Designing an antibody Fv against a helix-turn-helix protein

A lysine on a short strand stands out in this site on a helix-turn-helix domain-containing protein from Lactobacillaceae, because all three heavy-chain CDR loops of the starting antibody reach it. The light chain lies mainly along the neighbouring helix. All structures and binding effects described here are computed predictions, not experimental measurements.

Target sequence: MDDAEKYLRTRSQQDPEFASDYKQAKLNQQLGYAVWQLRNDMGLSVKDFAVKIGQTEQEVSAMEDGSKELTVKELAQIAEKTQRKINFQFS

Starting Fv: VH: EVQLVESGGALVQPGRSLRLSCAASGFTISEYNTHWVRQAPGKGLEWVSGINDDGSPIGYADSVKGRFTISRDNAKNSLYLQVNSLRAEDTALYYCVKALDITISGETITLAFDYWGQGTLVTVSS VL: DIVMTQFPLSLPVTPGEPASISCRSSQSLLDPFGLTYLDWYLQKPGQSPQLLIYLVDLQASGVPDRFSGSGSGTDFTLKISRVEAEDVGVYYCMQSLGRPTFGQGTRLEIK

Here is the predicted structure of the unmutated complex.
Amino acid sequence: MDDAEKYLRTRSQQDPEFASDYKQAKLNQQLGYAVWQLRNDMGLSVKDFAVKIGQTEQEVSAMEDGSKELTVKELAQIAEKTQRKINFQFS
Amino acid sequence: EVQLVESGGALVQPGRSLRLSCAASGFTISEYNTHWVRQAPGKGLEWVSGINDDGSPIGYADSVKGRFTISRDNAKNSLYLQVNSLRAEDTALYYCVKALDITISGETITLAFDYWGQGTLVTVSS
Amino acid sequence: DIVMTQFPLSLPVTPGEPASISCRSSQSLLDPFGLTYLDWYLQKPGQSPQLLIYLVDLQASGVPDRFSGSGSGTDFTLKISRVEAEDVGVYYCMQSLGRPTFGQGTRLEIK
Repeated sequence: MDDAEKYLRTRSQQDPEFASDYKQAKLNQQLGYAVWQLRNDMGLSVKDFAVKIGQTEQEVSAMEDGSKELTVKELAQIAEKTQRKINFQFS
Repeated sequence: EVQLVESGGALVQPGRSLRLSCAASGFTISEYNTHWVRQAPGKGLEWVSGINDDGSPIGYADSVKGRFTISRDNAKNSLYLQVNSLRAEDTALYYCVKALDITISGETITLAFDYWGQGTLVTVSS
Repeated sequence: DIVMTQFPLSLPVTPGEPASISCRSSQSLLDPFGLTYLDWYLQKPGQSPQLLIYLVDLQASGVPDRFSGSGSGTDFTLKISRVEAEDVGVYYCMQSLGRPTFGQGTRLEIK
């Protein structure tokens, strides 16, 4: 276990809010990848995809790069608006 | 444009069998969960059976278990319901429905029924 | 099976006024992903059912904004902010956490 892993483990044990924030950031990246993958499978630009799902380009970009907090419910809504199946993996 | 067109409903005597068909267009039937829902005349909605995107049955309503069999033909993009040993209480309009679903770690989960056909009428009468 | 109970079963409404339909499940519809598997459908006279609301409060595409859903756990509500003549029909709640089951239906009529 390197020094960075020791720090993160110790910090998480002593600070529940830090542990929660780290897990959420990783989840945002995994869900954002699912959005990016869907858009590319549809062959759509960020602009055209944003119109399709009723969002702004900035919102779509934030979803895809993981800076926006995403939920499975929001992915379900995107699946309904695009009439496409969304597939993702928890790791 | 998603469409679901049912056929095969008829007026039959009790104990007879029918094969209900549903032709799907506008989506690939093997990519989504699909279901049969029925509605007896003047009554509410009753789920009958569903089939997973992988082709395995989701299940059957207790009232039809052992008598009805759901199946699919991917090459024809079609869903089927074999309805055997029909009873008067099976009289209903049978709808084919497409799921709105999502796949999480290989499991496909039905969230809603987003597209419905017009139904095919089965009447069981002596 | 999860039992779905709707109230009221008959709902006469004056056009332009709000309407509210309640649905109760015999057990929680919440899963570990934070999804609550509760939908609302409208069956207009002589038509197939159509999806209105899914996952408690999400409007299906093409559904007017006057339709909204709310609730949690076992208690859910469909609201129509201003009823129009085209809203006449039978409203059903449905759960898909387990084997899909529907409420009995609520007949909305113009009085």

The prefixes H: and L: mark the binder's heavy and light chains, and target residues, such as that lysine, Lys85, have none. Numbering runs sequentially along each chain and follows no antibody scheme.

Step 1. L:Y37L replaces a CDR-L1 tyrosine that has no lasting contact with the target. The variant ranks better and is carried forward. The leucine makes no steady contact either, while the H:Asp101 salt bridge to Lys85 and the L:Tyr54 contact with Gln77 disappear, so the contacts do not explain the gain.

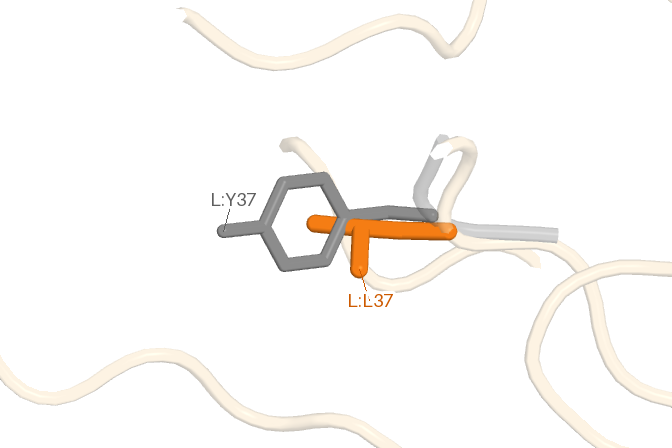
L:Y37L, with the old side chain gray and the new one orange; target residues, blue in other close-ups, are too distant to appear. Dashes in these pictures mark polar contacts in a single prediction; only those that persist from model to model count as bonds in the text.

Step 2. H:L100F, L:F33Q, L:Y54N and L:D57W are made together. H:Leu100 touches Ala79 and Glu80, L:Phe33 touches Phe90, L:Tyr54 lies against Glu80, and L:Asp57 forms a salt bridge with Lys73. Predicted binding is far weaker, and the set is dropped. No reliable pose emerges, and no single substitution can be blamed.

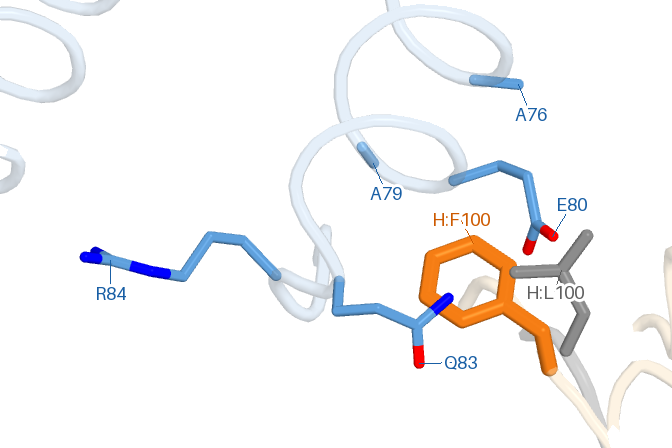
H:L100F with target Ala76, Ala79, Glu80, Gln83 and Arg84.

Step 3. H:S105H, H:L111K, L:L35Q and L:S61K alter two serines and two leucines. H:Ser105 hydrogen-bonds to the backbone of Phe88 and Phe90, H:Leu111 touches Ala76, L:Leu35 covers Val72 and Lys73, and L:Ser61 hydrogen-bonds to Glu80. The variant ranks far worse and is discarded. Its binding geometry is uncertain, though placing polar groups at nonpolar contacts may contribute.

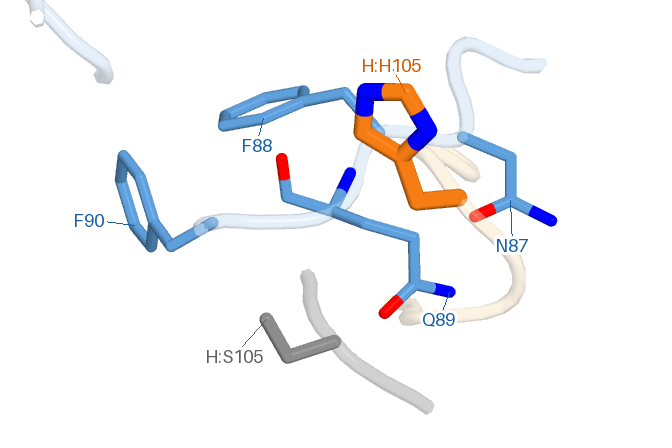
H:S105H laid onto the earlier design's pose, with target Asn87, Phe88, Gln89 and Phe90.

Step 4. H:L111I moves the branch point of the CDR-H3 side chain resting on Ala76. Predicted affinity is about the same, so leucine stays. Isoleucine keeps the contact, and L:Tyr54 regains Gln77. Ala76 apparently accepts either shape.

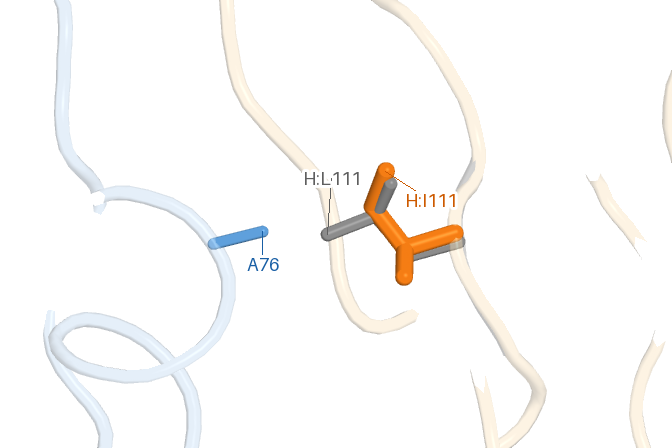
H:L111I beside target Ala76.

Step 5. L:L58F puts a ring in place of the CDR-L2 leucine lying against Lys73 and Gln77. It comes out behind in the prediction and is not kept. Phenylalanine touches the same residues and L:Tyr54 again reaches Gln77, which leaves the decline unexplained.

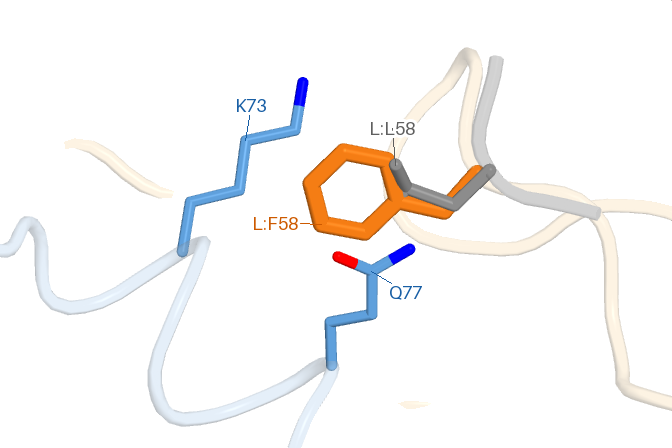
L:L58F beside target Lys73 and Gln77.

Step 6. H:D101M, H:I104V, H:Y115L and L:Y54G are combined. H:Asp101 grazes Lys85, H:Ile104 contacts Val72, Phe88 and Phe90, H:Tyr115 rests on Gln83, and L:Tyr54 rests on Glu80. Predicted affinity is far lower, and none is retained. The complex cannot be modelled with confidence; since three side chains shrink, lost packing is a plausible cause.

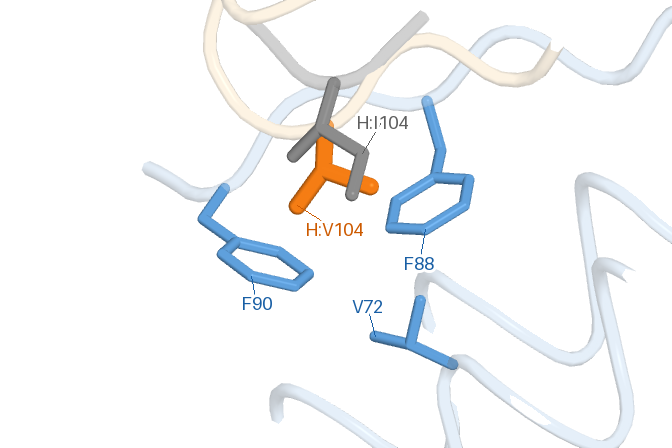
H:I104V with target Val72, Phe88 and Phe90.

Step 7. L:Y54D changes only the framework tyrosine that lies against Glu80. It ranks far worse than the best design so far, and tyrosine stays. There is no dependable pose to inspect. Aspartate removes a broad ring and brings a negative charge near Glu80, so both lost packing and repulsion are likely.

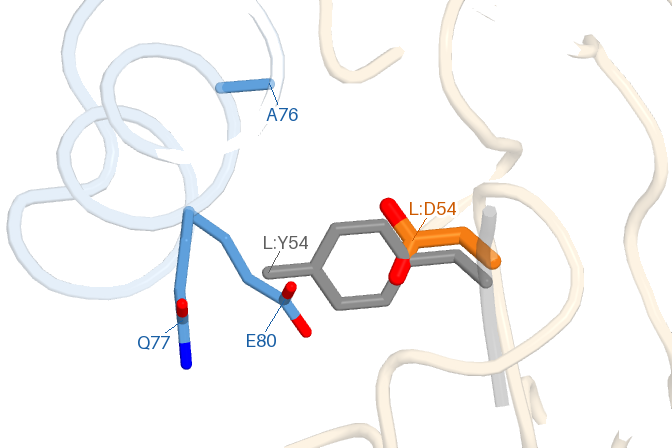
L:Y54D with target Ala76, Gln77 and Glu80.

Step 8. H:D101E lengthens a CDR-H3 acid that only brushes Lys85. The ranking hardly moves, and aspartate remains. Glutamate forms a salt bridge with Lys85 and L:Tyr54 picks up Gln77, but H:Thr103 loses its hydrogen bond to the lysine. One polar partner seems simply to replace another.

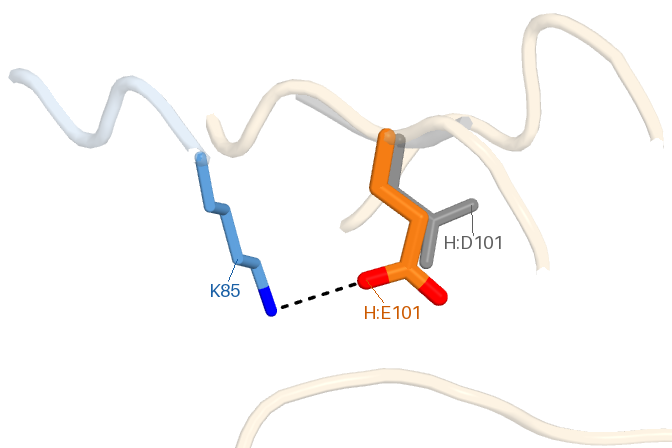
H:D101E beside target Lys85.

Step 9. H:S105V, L:F33L, L:Y54W and L:L55F span strand and helix. H:Ser105 bonds to the backbone of Phe88 and Phe90, L:Phe33 touches Phe90, L:Tyr54 touches Glu80, and L:Leu55 holds Lys73 through packing and a backbone hydrogen bond. The variant comes out far behind in the prediction and is set aside. It has no trustworthy pose, but the result suggests that hydrophobic character alone is not enough across these positions.

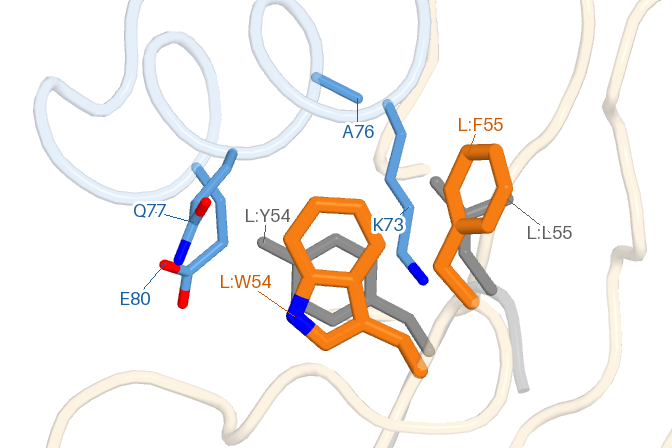
L:Y54W and L:L55F with target Lys73, Ala76, Gln77 and Glu80.

Step 10. L:A60Y enlarges a CDR-L2 alanine that scarcely reaches Glu80. Predicted binding is stronger, and this becomes the best design so far. The new ring lies against Glu80, L:Tyr54 gains a hydrogen bond to that glutamate, and H:Asp101 recovers its salt bridge with Lys85. The tyrosine probably fills spare room beside the glutamate's methylene groups and helps position it.

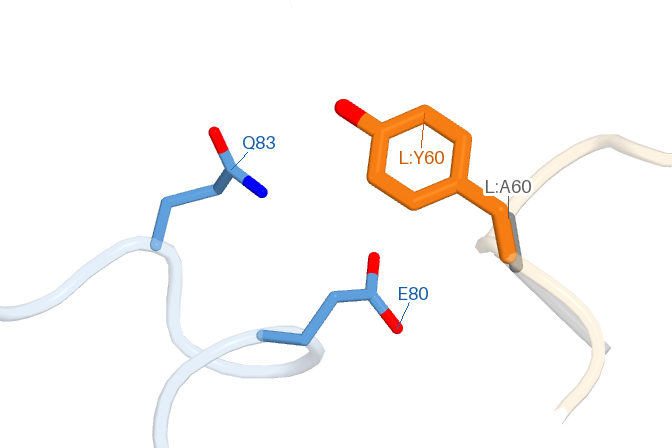
L:A60Y with target Glu80 and Gln83.

Step 11. L:F33Y adds a hydroxyl to the CDR-L1 ring that meets Phe90. The prediction comes out about level, so phenylalanine is retained. Tyrosine preserves the ring contact, while H:Ile102 loses touch with Leu75. The hydroxyl appears to add nothing useful.

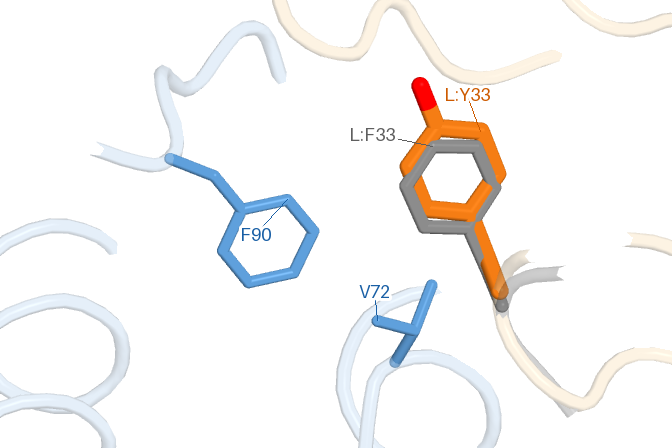
L:F33Y with target Val72 and Phe90.

Step 12. H:L111F offers Ala76 an aromatic neighbour in place of leucine. Predicted affinity is essentially unchanged, and the substitution is not adopted at this step. The ring still touches Ala76 and H:Ile104 gains Val72, but H:Tyr32, H:Asp101 and H:Thr103 lose polar links to Lys85. These effects may cancel.

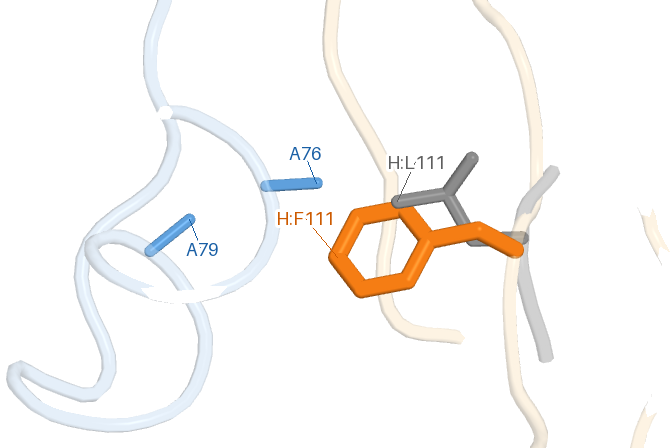
H:L111F with target Ala76 and Ala79.

Step 13. H:L100Y replaces the CDR-H3 leucine that sits against Glu80. The design ranks far worse, and leucine stays. Tyrosine still touches Glu80 and hydrogen-bonds to the backbone of Ala76 and Glu80, and the L:Gln59 backbone bonds to Lys81. However, H:Tyr32 and H:Asp101 lose polar links to Lys85, and H:Ile102 leaves Leu75. The larger side chain probably shifts the interface at a cost its new bonds cannot repay.

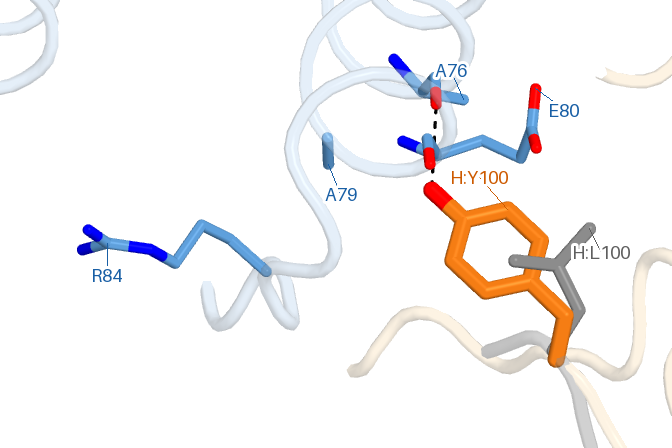
H:L100Y with target Ala76, Ala79, Glu80 and Arg84.

Step 14. H:T103I and H:I104L are combined with H:L111F and L:L58F. H:Thr103 hydrogen-bonds to Lys85, touches Asn87 and pairs its backbone with Ile86 and Phe88. H:Ile104 contacts Phe88 and Phe90, H:Leu111 contacts Ala76, and L:Leu58 contacts Lys73 and Gln77. Predicted affinity is higher, and all four are carried forward. H:Ile103 keeps the backbone pairing and lies along Lys85 and Asn87, H:Leu104 adds Val72, H:Phe111 stays on Ala76, and L:Phe58 adds Glu74. Elsewhere, H:Ile102 gains Ala76, H:Tyr32 trades Lys85 for the Gln83 backbone, and H:Tyr115 loses its hydrogen bond to Gln83. Broader nonpolar packing may explain the gain, although no one substitution can take the credit.

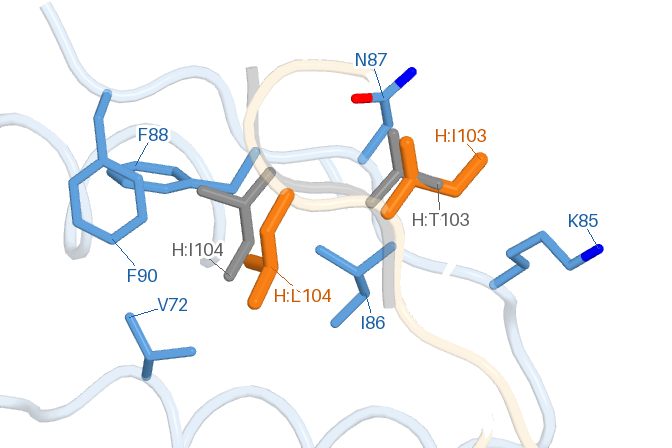
H:T103I and H:I104L with target Val72, Lys85, Ile86, Asn87, Phe88 and Phe90.

Step 15. H:D101R, H:I103A, H:F111I and L:F58I replace, respectively, a salt-bridge partner of Lys85, the side chain along Lys85 and Asn87, the ring on Ala76, and the ring across Lys73, Glu74 and Gln77. Predicted binding is far weaker, and the set is rejected. The Fv finds no convincing placement. Repulsion between arginine and Lys85, along with reduced packing, could be responsible.

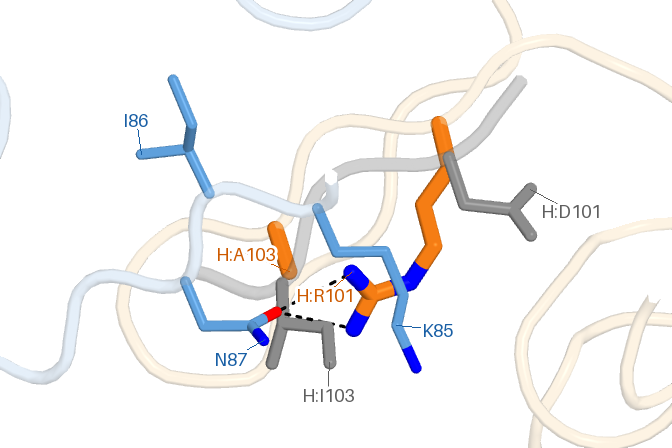
H:I103A and H:D101R with target Lys85, Ile86 and Asn87.

Step 16. H:E31Q neutralizes a CDR-H1 glutamate in marginal contact with Lys85. It ranks about the same and is not kept. Glutamine hydrogen-bonds to Lys85 through its backbone, as glutamate does in the starting design, so this side chain's charge seems to matter little.

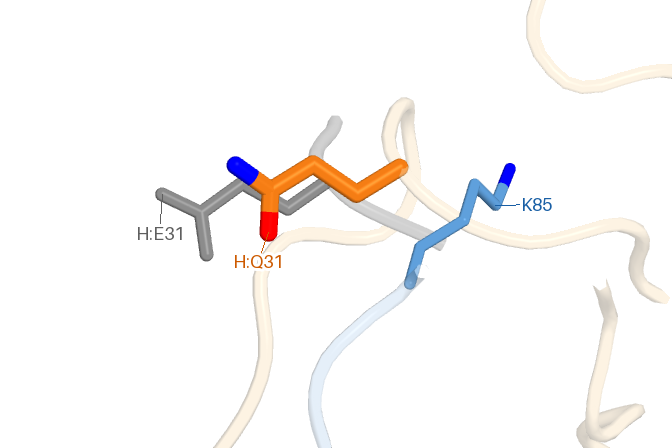
H:E31Q beside target Lys85.

Step 17. H:S105L replaces the CDR-H3 serine whose backbone pairs with Phe88 and whose hydroxyl bonds to the Phe90 backbone. The variant falls far behind in the prediction, so serine stays. Leucine keeps the pairing and touches Phe90, and the L:Ser61 backbone gains a bond to Glu80. Yet the hydroxyl's bond is gone, and both H:Leu104 and L:Phe33 lose Phe90. The added bulk probably disrupts an existing hydrophobic cluster.

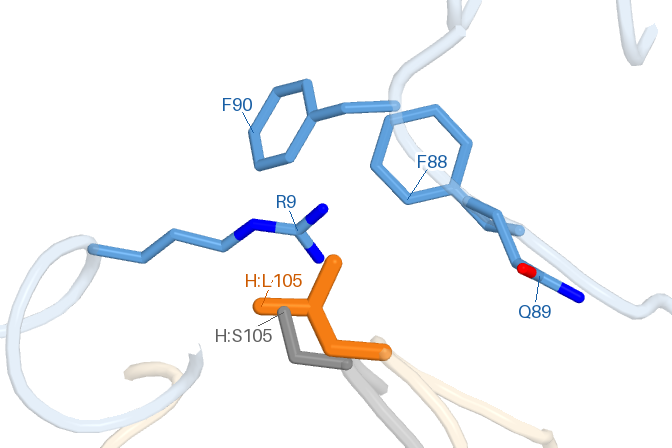
H:S105L, with the old binder laid onto the new pose, and target Arg9, Phe88, Gln89 and Phe90.

Step 18. L:F58L restores leucine where the ring touches Lys73, Glu74 and Gln77. Predicted binding is about equal, and phenylalanine remains. Leucine gives up only Glu74, suggesting that this contact is worth little. Together with step 12, this points toward H:T103I and H:I104L as contributors in step 14, though neither is tested alone.

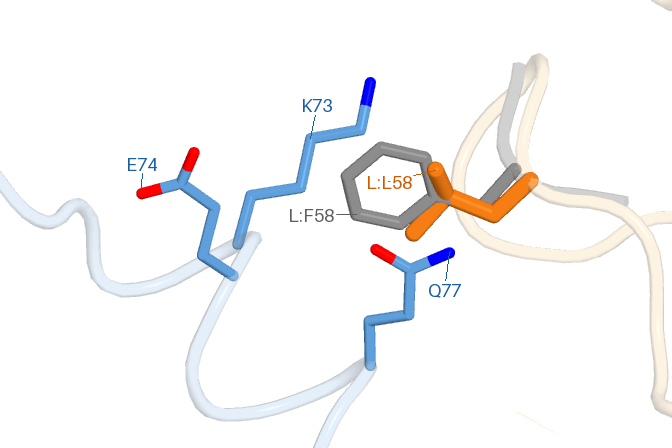
L:F58L with target Lys73, Glu74 and Gln77.

The best design overall is that of step 14, carrying H:T103I, H:I104L, H:L111F, L:Y37L, L:L58F and L:A60Y. It ranks far better than the start, and its interface is predicted with confidence.

Final Fv: VH: EVQLVESGGALVQPGRSLRLSCAASGFTISEYNTHWVRQAPGKGLEWVSGINDDGSPIGYADSVKGRFTISRDNAKNSLYLQVNSLRAEDTALYYCVKALDIILSGETITFAFDYWGQGTLVTVSS VL: DIVMTQFPLSLPVTPGEPASISCRSSQSLLDPFGLTLLDWYLQKPGQSPQLLIYLVDFQYSGVPDRFSGSGSGTDFTLKISRVEAEDVGVYYCMQSLGRPTFGQGTRLEIK

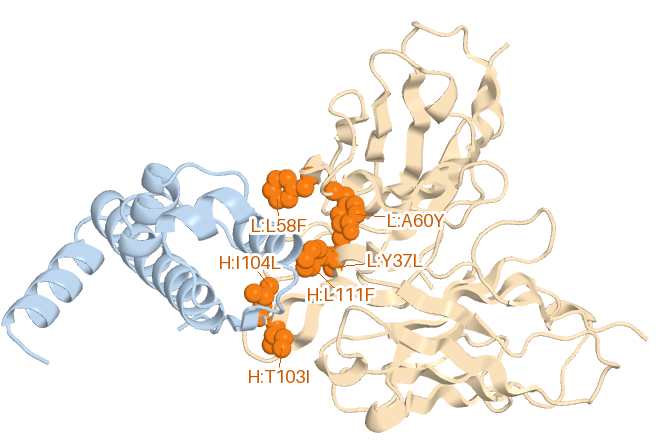
The final complex, with the target pale blue, the binder pale orange and the side chains that differ from the start as orange spheres.

Along the target's strand, the predictions favor a CDR-H3 that pairs its backbone with Ile86 and Phe88 and presents aliphatic side chains at H:102 to H:104. A small hydrogen-bonding serine at H:105 appears to leave Phe90 available to H:Leu104 and an aromatic ring at L:33. Lys85 is met by acids at H:53 and H:101, and either aspartate or glutamate serves at the latter.

Along the helix, the predictions favor surrounding Glu80 with H:Leu100, L:Tyr54, L:Tyr60 and L:Ser61, while L:Leu35, L:Leu55 and L:Asp57 hold Lys73. H:111 accepts leucine, isoleucine or phenylalanine, and phenylalanine at L:58 shows no advantage of its own over leucine. Away from direct contact, leucine is preferred to tyrosine at L:37. The clearest things to avoid are aspartate at L:54, tyrosine at H:100 and leucine at H:105. The last two suggest that a new contact is a poor trade when it unsettles those around it.